# Changing a nanobody against a DUF7344 domain-containing protein

The target is a DUF7344 domain-containing protein from Halalkalicoccus jeotgali.

Target sequence: MATISEEVRTMSEADIETELSLSDIYMLLSNERRLIVIELLARDRSEWDKRDLARELVTRTKGEGHSYSDYQNAHVSLIQTHLPKLRDHGVIRAGGDGERRLDPISPGPAFDLVLNAKNGAALAMSAERALGEGKTGESA

Starting nanobody, numbered sequentially along the chain: DVQLQASGGGSVQAGGSLRLSCVASQNISSFIRMGWYRQVPGSQRERVALISDYWTSYAGSVEGRFTISRDNAKNSIYLQMNNLKPEDSAVYYCRAALDDAYWGQGTQVTVSS

The two are predicted to dock like this:
């Protein structure tokens, strides 16, 4: 009796009630740091802590020669802005008790929706570059 | 379809050292993070050490005593464990991720007083 309701309940309670508008998706994808966080979690879906994310983030945006100030800026921006935005829209799960901690971090119920939107945009960009390169090659 | 093979566990007296090895079936430079976790029966698996291209990190309880390293040519990571204590006794697992997480078989470390 509960088995069919359980499957529907799991899918509908978590995923369907996370209603992201297209405008929400564009807002979430409008920031380089949020894009990198999404990519990191797509490549390693296990739990992260915010310091490890900040270390990856600062290296990918500022290089290996970044300053401690660069790291601290990335870490603060994750805590104050990016992780809360991603969590509040269901893209990540963040924190056990208390929202200030934000650890551990893992994909949330809207993660694959937003990841698929990001990948679709990247595919469209790649197709445009391929068409341009074909045109350039033909001009010779 | 990454395979990880951990080895180097064993029994040692407190204050002793062990070196764990984990060999991957493919080029480890493609993984974002690799690392070591440990588990005592009845507890959750806990992070011990992680390594990326750019950084290492350690649980506070092992910092200064354990060193994670890697050798890309041998597709391996290592955990050098010095000044071992009885509370370090656990099954140690290596882990890597490339889209999905991959876990090695555990290797037992037993530290006696």
């Amino acid at each position: 009796m509960a088995t069919i309701s359980e499957e529907v309940r799991t899918m509908s309670e978590a995923d369907i009630e996370t209603e992201l508008s297209l405008s929400d998706i564009y807002m979430l994808l409008s920031n380089e740091r949020r894009l990198i966080v999404i990519e990191l979690l797509a490549r390693d879906r296990s739990e992260w802590d915010k310091r490890d994310l900040a270390r990856e983030l600062v290296t990918r945006t500022k290089g290996e020669g970044h300053s401690y100030s660069d790291y601290q800026n990335a870490h603060v921006s994750l805590i104050q802005t990016h992780l809360p935005k991603l969590r509040d829209h269901g893209v990540i799960r963040a924190g056990g008790d208390g929202e200030r901690r934000l650890d551990p971090i893992s994909p949330g119920p809207a993660f694959d929706l937003v990841l698929n939107a990001k990948n679709g945009a990247a595919l469209a960009m790649s197709a445009e570059r391929a068409l341009g390169e074909g045109k350039t090659g033909e001009s010779a | 379809d990454v395979q990880l093979q951990a080895s180097g566990g064993g029994s040692v007296q407190a204050g002793g050292s062990l070196r764990l090895s984990c060999v991957a079936s493919q080029n480890i430079s493609s993984f974002i993070r690799m690392g070591w976790y440990r588990q005592v029966p009845g507890s959750q698996r806990e992070r011990v050490a992680l390594i990326s291209d750019y950084w290492t990190s350690y649980a506070g309880s092992v910092e200064g005593r354990f060193t994670i390293s890697r050798d890309n040519a041998k597709n391996s990571i290592y955990l050098q464990m010095n000044n071992l204590k009885p509370e370090d006794s656990a099954v140690y697992y290596c882990r890597a991720a490339l889209d999905d997480a991959y876990w090695g078989q555990g290797t037992q470390v037993t530290v006696s007083s």

The structures and binding effects described here may be plausible, but all are computed and none is measured.

## Step 1: L50I/D99W

Q: What is the expected binding outcome of L50I/D99W in the starting nanobody?

A: Probably improved binding. In CDR3, Asp99 only grazes the target's Ala42, Arg43 and Arg45, whereas Trp99 rests its broad side chain against Arg45. In CDR2, Ile50 gives up Leu50's faint contact with target Asp52. Elsewhere, binder Ile32 reaches target Glu56, binder Arg33 pairs with Asp52, and binder Leu98 bonds backbone to backbone with Arg45. The two changes cannot be judged separately, and both enter the template, the best design so far.

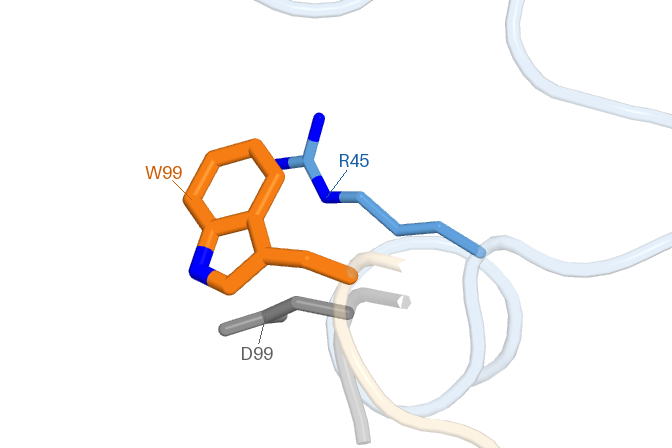
D99W beside target Arg45, with the old binder laid onto the new pose, the old side chain gray, the new one orange and the target blue. These views use one predicted model apiece and draw its polar contacts as dashes; the description keeps to bonds found in a majority of the models.

## Step 2: A101E

Q: Does the A101E variant show enhanced predicted affinity over the template?

A: Yes, enhanced. Ala101 in CDR3 has no lasting contact, and Glu101 merely brushes target Ser46, which hardly explains the gain. The benefit may be indirect: binder Trp99 now lies against target Ala42 and bonds backbone to backbone with Arg43, while binder Ser57 hydrogen-bonds to target Asp52. The contacts just gained by binder residues 32, 33 and 98 disappear. A101E is kept.

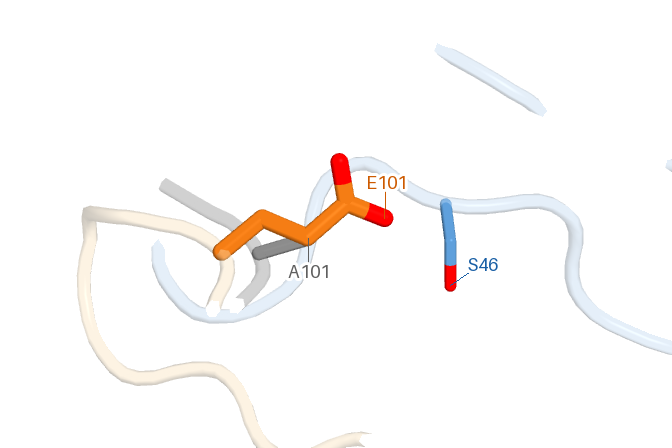
A101E beside target Ser46, with the old binder laid onto the new pose.

## Step 3: R33T/D53S

Q: If you tried R33T/D53S in the binder, what outcome would you anticipate?

A: A steep decline in predicted binding, with no reliable placement on the target. In the template, Arg33 of CDR1 forms a salt bridge with target Asp44, hydrogen-bonds to Ser46 and the Glu47 backbone, and leans on Trp48. Threonine is uncharged and probably too short for this network. Asp53 in CDR2 has no steady partner, so R33T is the likelier cause. The template stands.

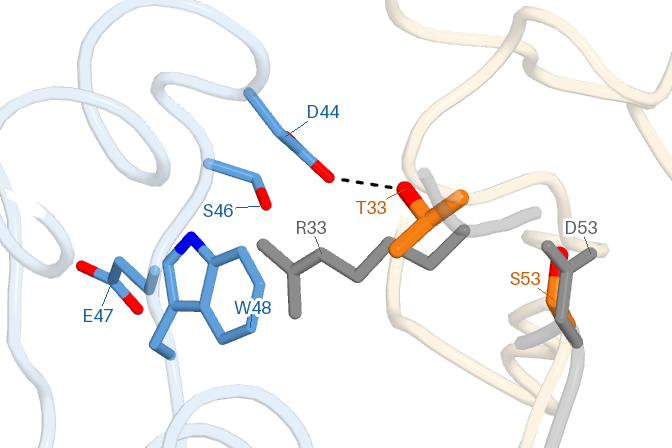
R33T/D53S with target Asp44, Ser46, Glu47 and Trp48.

## Step 4: D53S/S57N/L98D

Q: Does D53S/S57N/L98D strengthen binding to the target?

A: Yes, binding is predicted to strengthen. In CDR3, Leu98 only skims target Arg43, while Asp98 meets its positive charge in a salt bridge. In CDR2, Asn57 keeps serine's hydrogen bond to target Asp52, and its longer amide side chain also reaches Asp49. Nearby, binder Tyr54 and Thr56 gain contacts with target Glu56 and Arg55, respectively. Ser53 finds no partner.

All three changes join the template, their separate shares unknown. That D53S is tolerated here adds to the case against R33T.

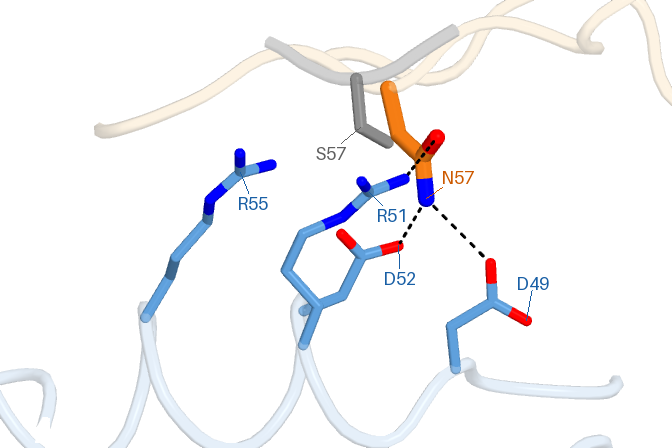
S57N with target Asp49, Arg51, Asp52 and Arg55.

## Step 5: R33Y

Q: Would R33Y tighten or loosen the grip on the target?

A: It is predicted to loosen it greatly, leaving no convincing complex. This change isolates binder Arg33. Tyrosine could in principle stack on target Trp48, but it has no positive charge for Asp44 and is unlikely to reproduce the hydrogen bonds to Ser46 and Glu47. Arg33 stays.

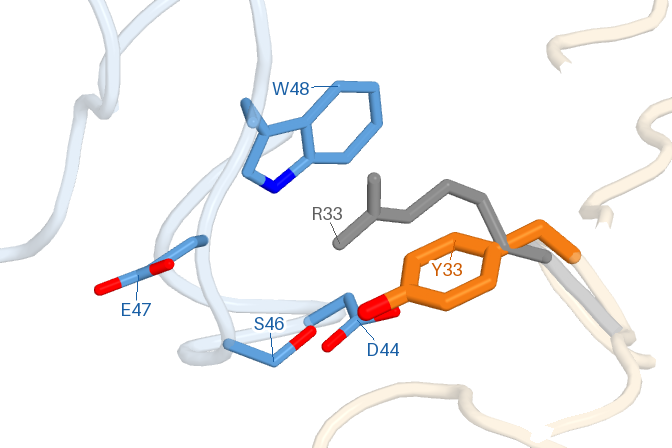
R33Y laid onto the template's pose, with target Asp44, Ser46, Glu47 and Trp48.

## Step 6: R33V/W55D/W99E

Q: What is the expected binding outcome of R33V/W55D/W99E?

A: Probably much diminished binding, and the binder's position becomes uncertain. Besides Arg33, the variant removes Trp55 of CDR2, which lies across target Trp48, Asp52, Arg55 and Glu56, and Trp99, which covers target Glu39, Ala42 and Arg43. Asp55 would bring negative charge close to the target's Asp52 and Glu56, though losing Arg33 might be enough alone. None of the changes is kept.

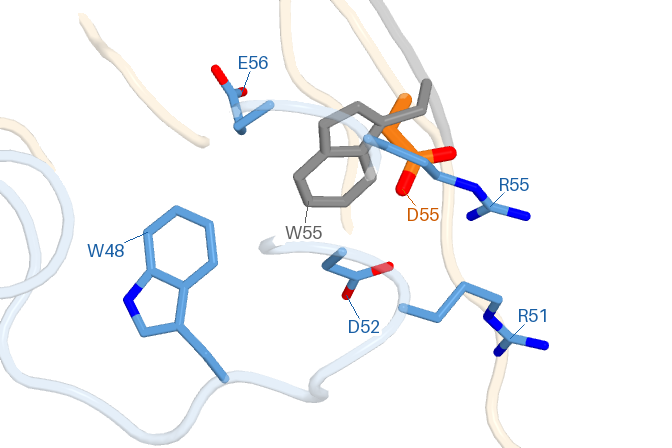
W55D laid onto the template's pose, with target Trp48, Arg51, Asp52, Arg55 and Glu56.

## Step 7: S30Y/I32L/Y54L

Q: Does the S30Y/I32L/Y54L variant show enhanced affinity over the template?

A: No, predicted affinity is sharply diminished, and no dependable pose emerges. In the template's CDR1, the Ser30 backbone hydrogen-bonds to target Arg43, and Ile32 nestles among target Leu40, Arg43, Asp44 and Trp48. Tyr54 in CDR2 rests on target Glu56, Thr59 and Glu64. Leucine may have an unsuitable shape at either site, or Tyr30 may crowd the interface. The template is unchanged.

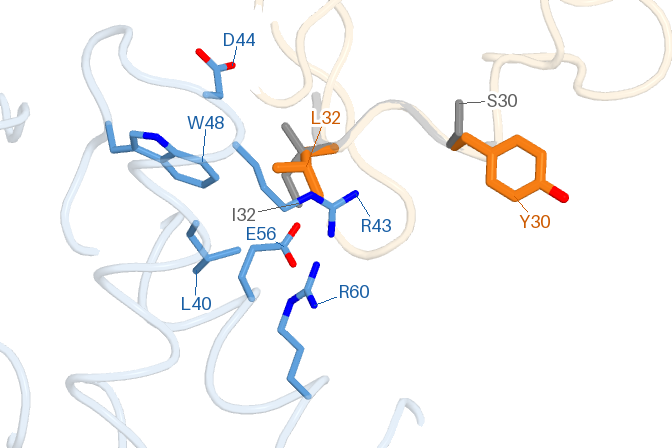
S30Y/I32L laid onto the template's pose, with target residues including Leu40, Arg43, Asp44 and Trp48.

## Step 8: S30M/Y54D/R95L

Q: If you tried S30M/Y54D/R95L, what would you anticipate for binding?

A: A large predicted decline, without a trustworthy bound structure. Arg95 in CDR3 normally makes a salt bridge to target Asp44 and a hydrogen bond to Ser46, and a leucine side chain can make neither. Asp54 would replace a ring with a negative charge near target Glu56 and Glu64. Either could be costly, and Met30's part is unknown. All three are dropped.

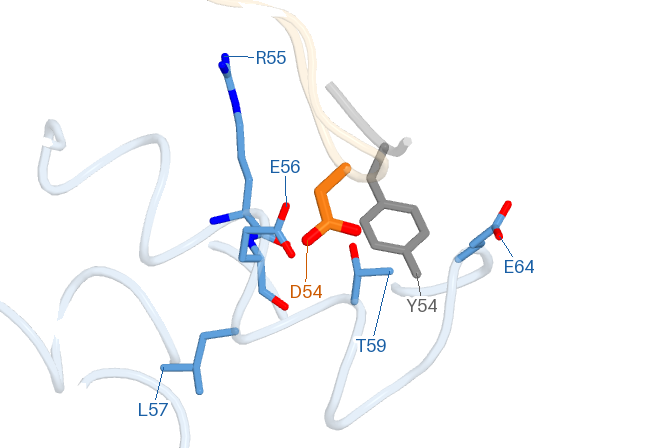
Y54D laid onto the template's pose, with target residues including Glu56, Thr59 and Glu64.

## Step 9: I32A/R95N

Q: Does I32A/R95N strengthen binding to the target?

A: No, computed binding gets far weaker, and the binder has no clear seat. Ala32 would probably leave a gap where isoleucine meets target Leu40 and Trp48, while the short, neutral Asn95 cannot form the salt bridge to target Asp44. Either loss could be responsible, and the template keeps Ile32 and Arg95.

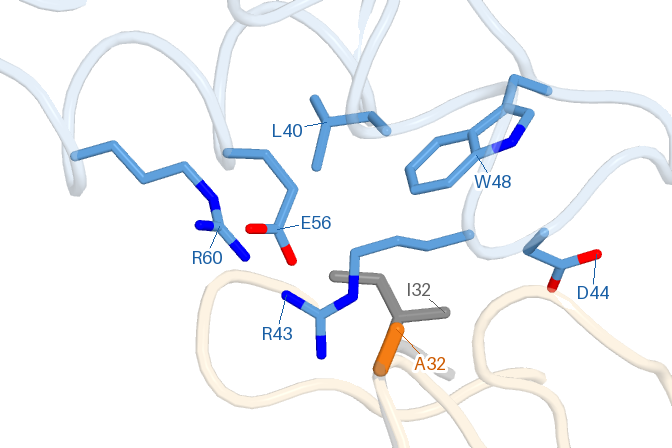
I32A laid onto the template's pose, with target residues including Leu40, Arg43, Asp44 and Trp48.

## Step 10: W99Q

Q: Would W99Q tighten or loosen the grip on the target?

A: Loosen it greatly, according to the prediction. Gln99 hydrogen-bonds to the backbone of target Ala42, but lacks Trp99's packing and its backbone bond to target Arg43. Binder Ile32, Thr56 and Asn57 also lose contacts, which suggests a disturbance spreading well beyond CDR3. Trp99 stays.

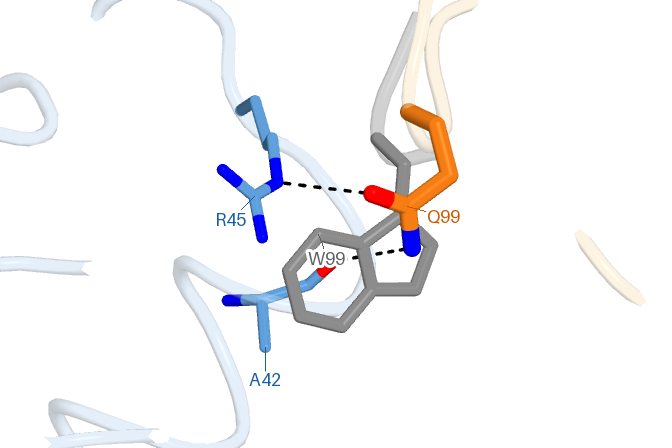
W99Q with target Ala42 and Arg45, the old binder laid onto the new pose.

## Step 11: W99G

Q: What is the expected binding outcome of W99G?

A: Probably about unchanged binding. Gly99 gives up the packing against target Glu39, Ala42 and Arg43, and the binder's framework Arg47 loses its salt bridge to target Asp49. Yet the backbone bond to Arg43 survives. Set beside W99Q, this suggests that backbone placement matters more here than the ring. With no clear gain, the template retains Trp99.

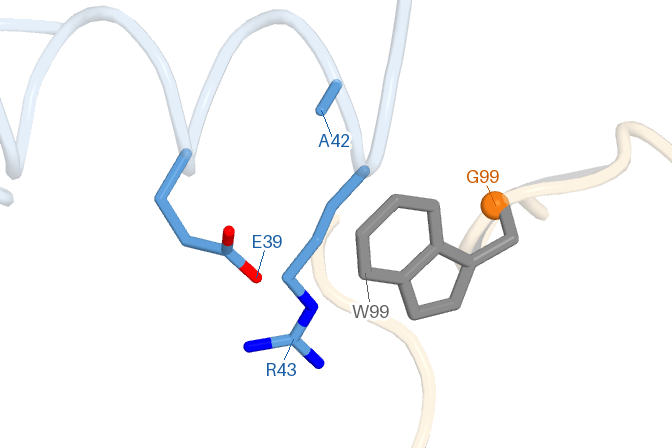
W99G with target Glu39, Ala42 and Arg43.

## Step 12: I32D/T56E/N57R

Q: Does the I32D/T56E/N57R variant show enhanced affinity over the template?

A: No, expected affinity is much diminished, and the complex cannot be modelled with confidence. Asp32 would put a charge against the target's nonpolar Leu40 and Trp48, close to acidic Asp44. The CDR2 changes may also upset Thr56's backbone bond to target Arg55 and Asn57's bonds to target Asp49 and Asp52. No single cause is isolated, and the variant is set aside.

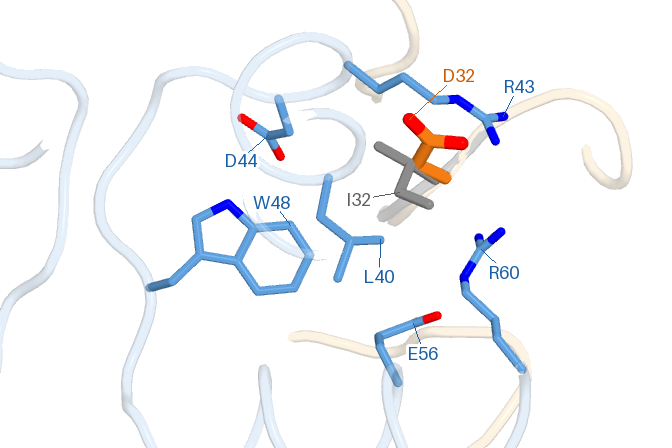
I32D laid onto the template's pose, with target residues including Leu40, Arg43, Asp44 and Trp48.

## Step 13: R33L/D98E

Q: If you tried R33L/D98E, what outcome would you anticipate?

A: A severe decline in modelled binding, with no settled pose. Glu98 retains the charge that pairs Asp98 with target Arg43, although it is longer. Leu33 offers neither charge nor side-chain hydrogen bonds to the target loop around Asp44, making it the likelier cause. Neither change is kept.

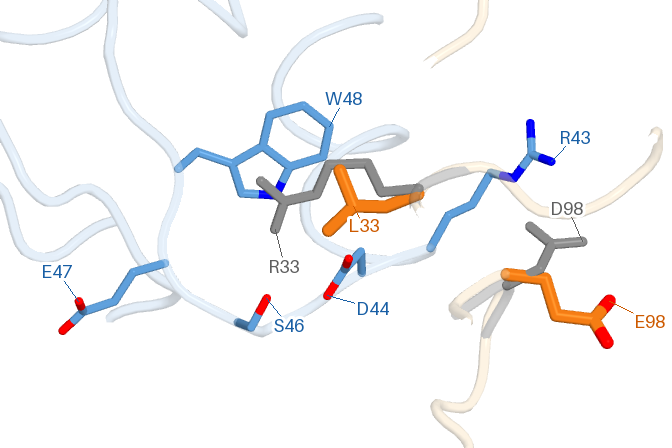
R33L/D98E laid onto the template's pose, with target Arg43, Asp44, Ser46, Glu47 and Trp48.

## Step 14: R33E/Y54L

Q: Does R33E/Y54L strengthen binding to the target?

A: No, predicted binding gets much weaker, and no credible arrangement remains. Glu33 would face target Asp44 with a like charge, probably turning attraction into repulsion. Leu54 also lacks the ring that spans target Glu56, Thr59 and Glu64, so both changes may contribute. The template stands.

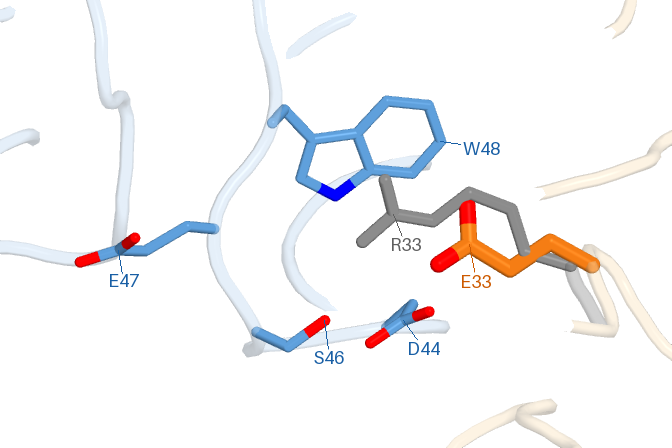
R33E laid onto the template's pose, with target Asp44, Ser46, Glu47 and Trp48.

## Step 15: N57P

Q: Would N57P tighten or loosen the grip on the target?

A: It is expected to loosen it. Proline cannot donate Asn57's hydrogen bonds to target Asp49 and Asp52, and it makes only glancing contact with Asp49. Binder Tyr54 and Trp55 both let go of target Glu56, perhaps because proline reshapes CDR2. New contacts from binder Arg33 to target Asp52 and from Trp55 to target Arg51 apparently do not compensate. Asn57 stays.

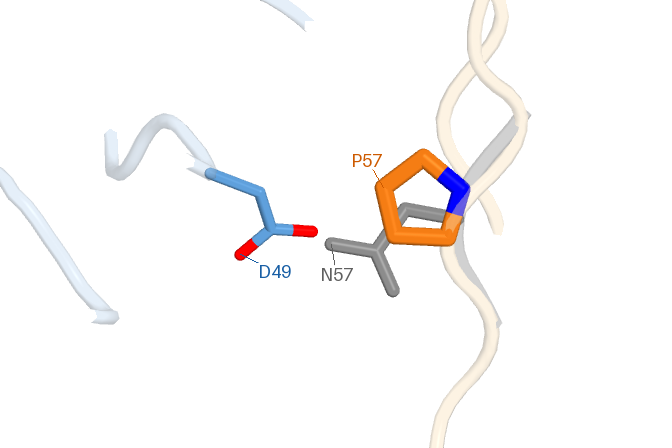
N57P beside target Asp49, with the old binder laid onto the new pose.

## The resulting design

The best design is the template from step 4, carrying L50I/D53S/S57N/L98D/D99W/A101E. It is predicted to bind far better than the starting nanobody, through a confidently modelled interface.

Final sequence: DVQLQASGGGSVQAGGSLRLSCVASQNISSFIRMGWYRQVPGSQRERVAIISSYWTNYAGSVEGRFTISRDNAKNSIYLQMNNLKPEDSAVYYCRAADWDEYWGQGTQVTVSS

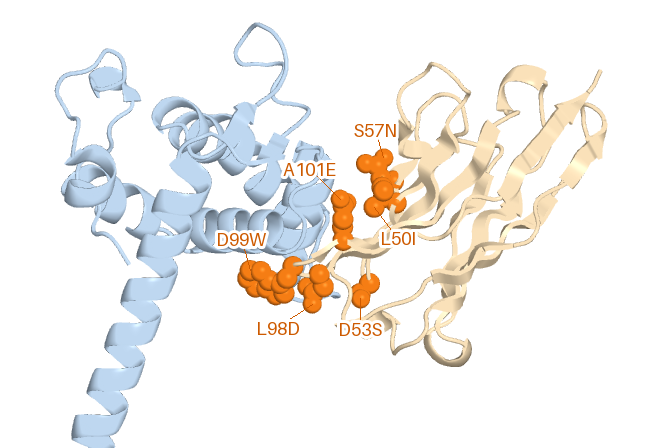
The whole final complex, with the target pale blue, the binder pale orange and the side chains that differ from the start as orange spheres.

## What this target wants from a binder

The predictions favor arginine at binder positions 33 and 95, both engaging target Asp44 and Ser46. The evidence is firmest for Arg33, since every variant lacking it fares far worse, including a single change.

They also favor a snug, nonpolar Ile32 against target Leu40 and Trp48, and aromatic Tyr54 and Trp55 along the target helix around Glu56. These residues, like Arg95, are only replaced alongside others, so their individual importance is inferred.

Around this core, the favored design offers a hydrogen-bond donor at position 57 to target Asp49 and Asp52, and an acid at 98 to target Arg43. At 99, tryptophan and glycine both serve, apparently by preserving the backbone bond to Arg43. Glutamate is preferred to alanine at 101, despite little direct contact.

The predictions argue against replacing Arg33, against proline at 57 and against glutamine at 99. More tentatively, they discourage removing the charge at 95 and placing smaller or acidic side chains at 32, 54 and 55.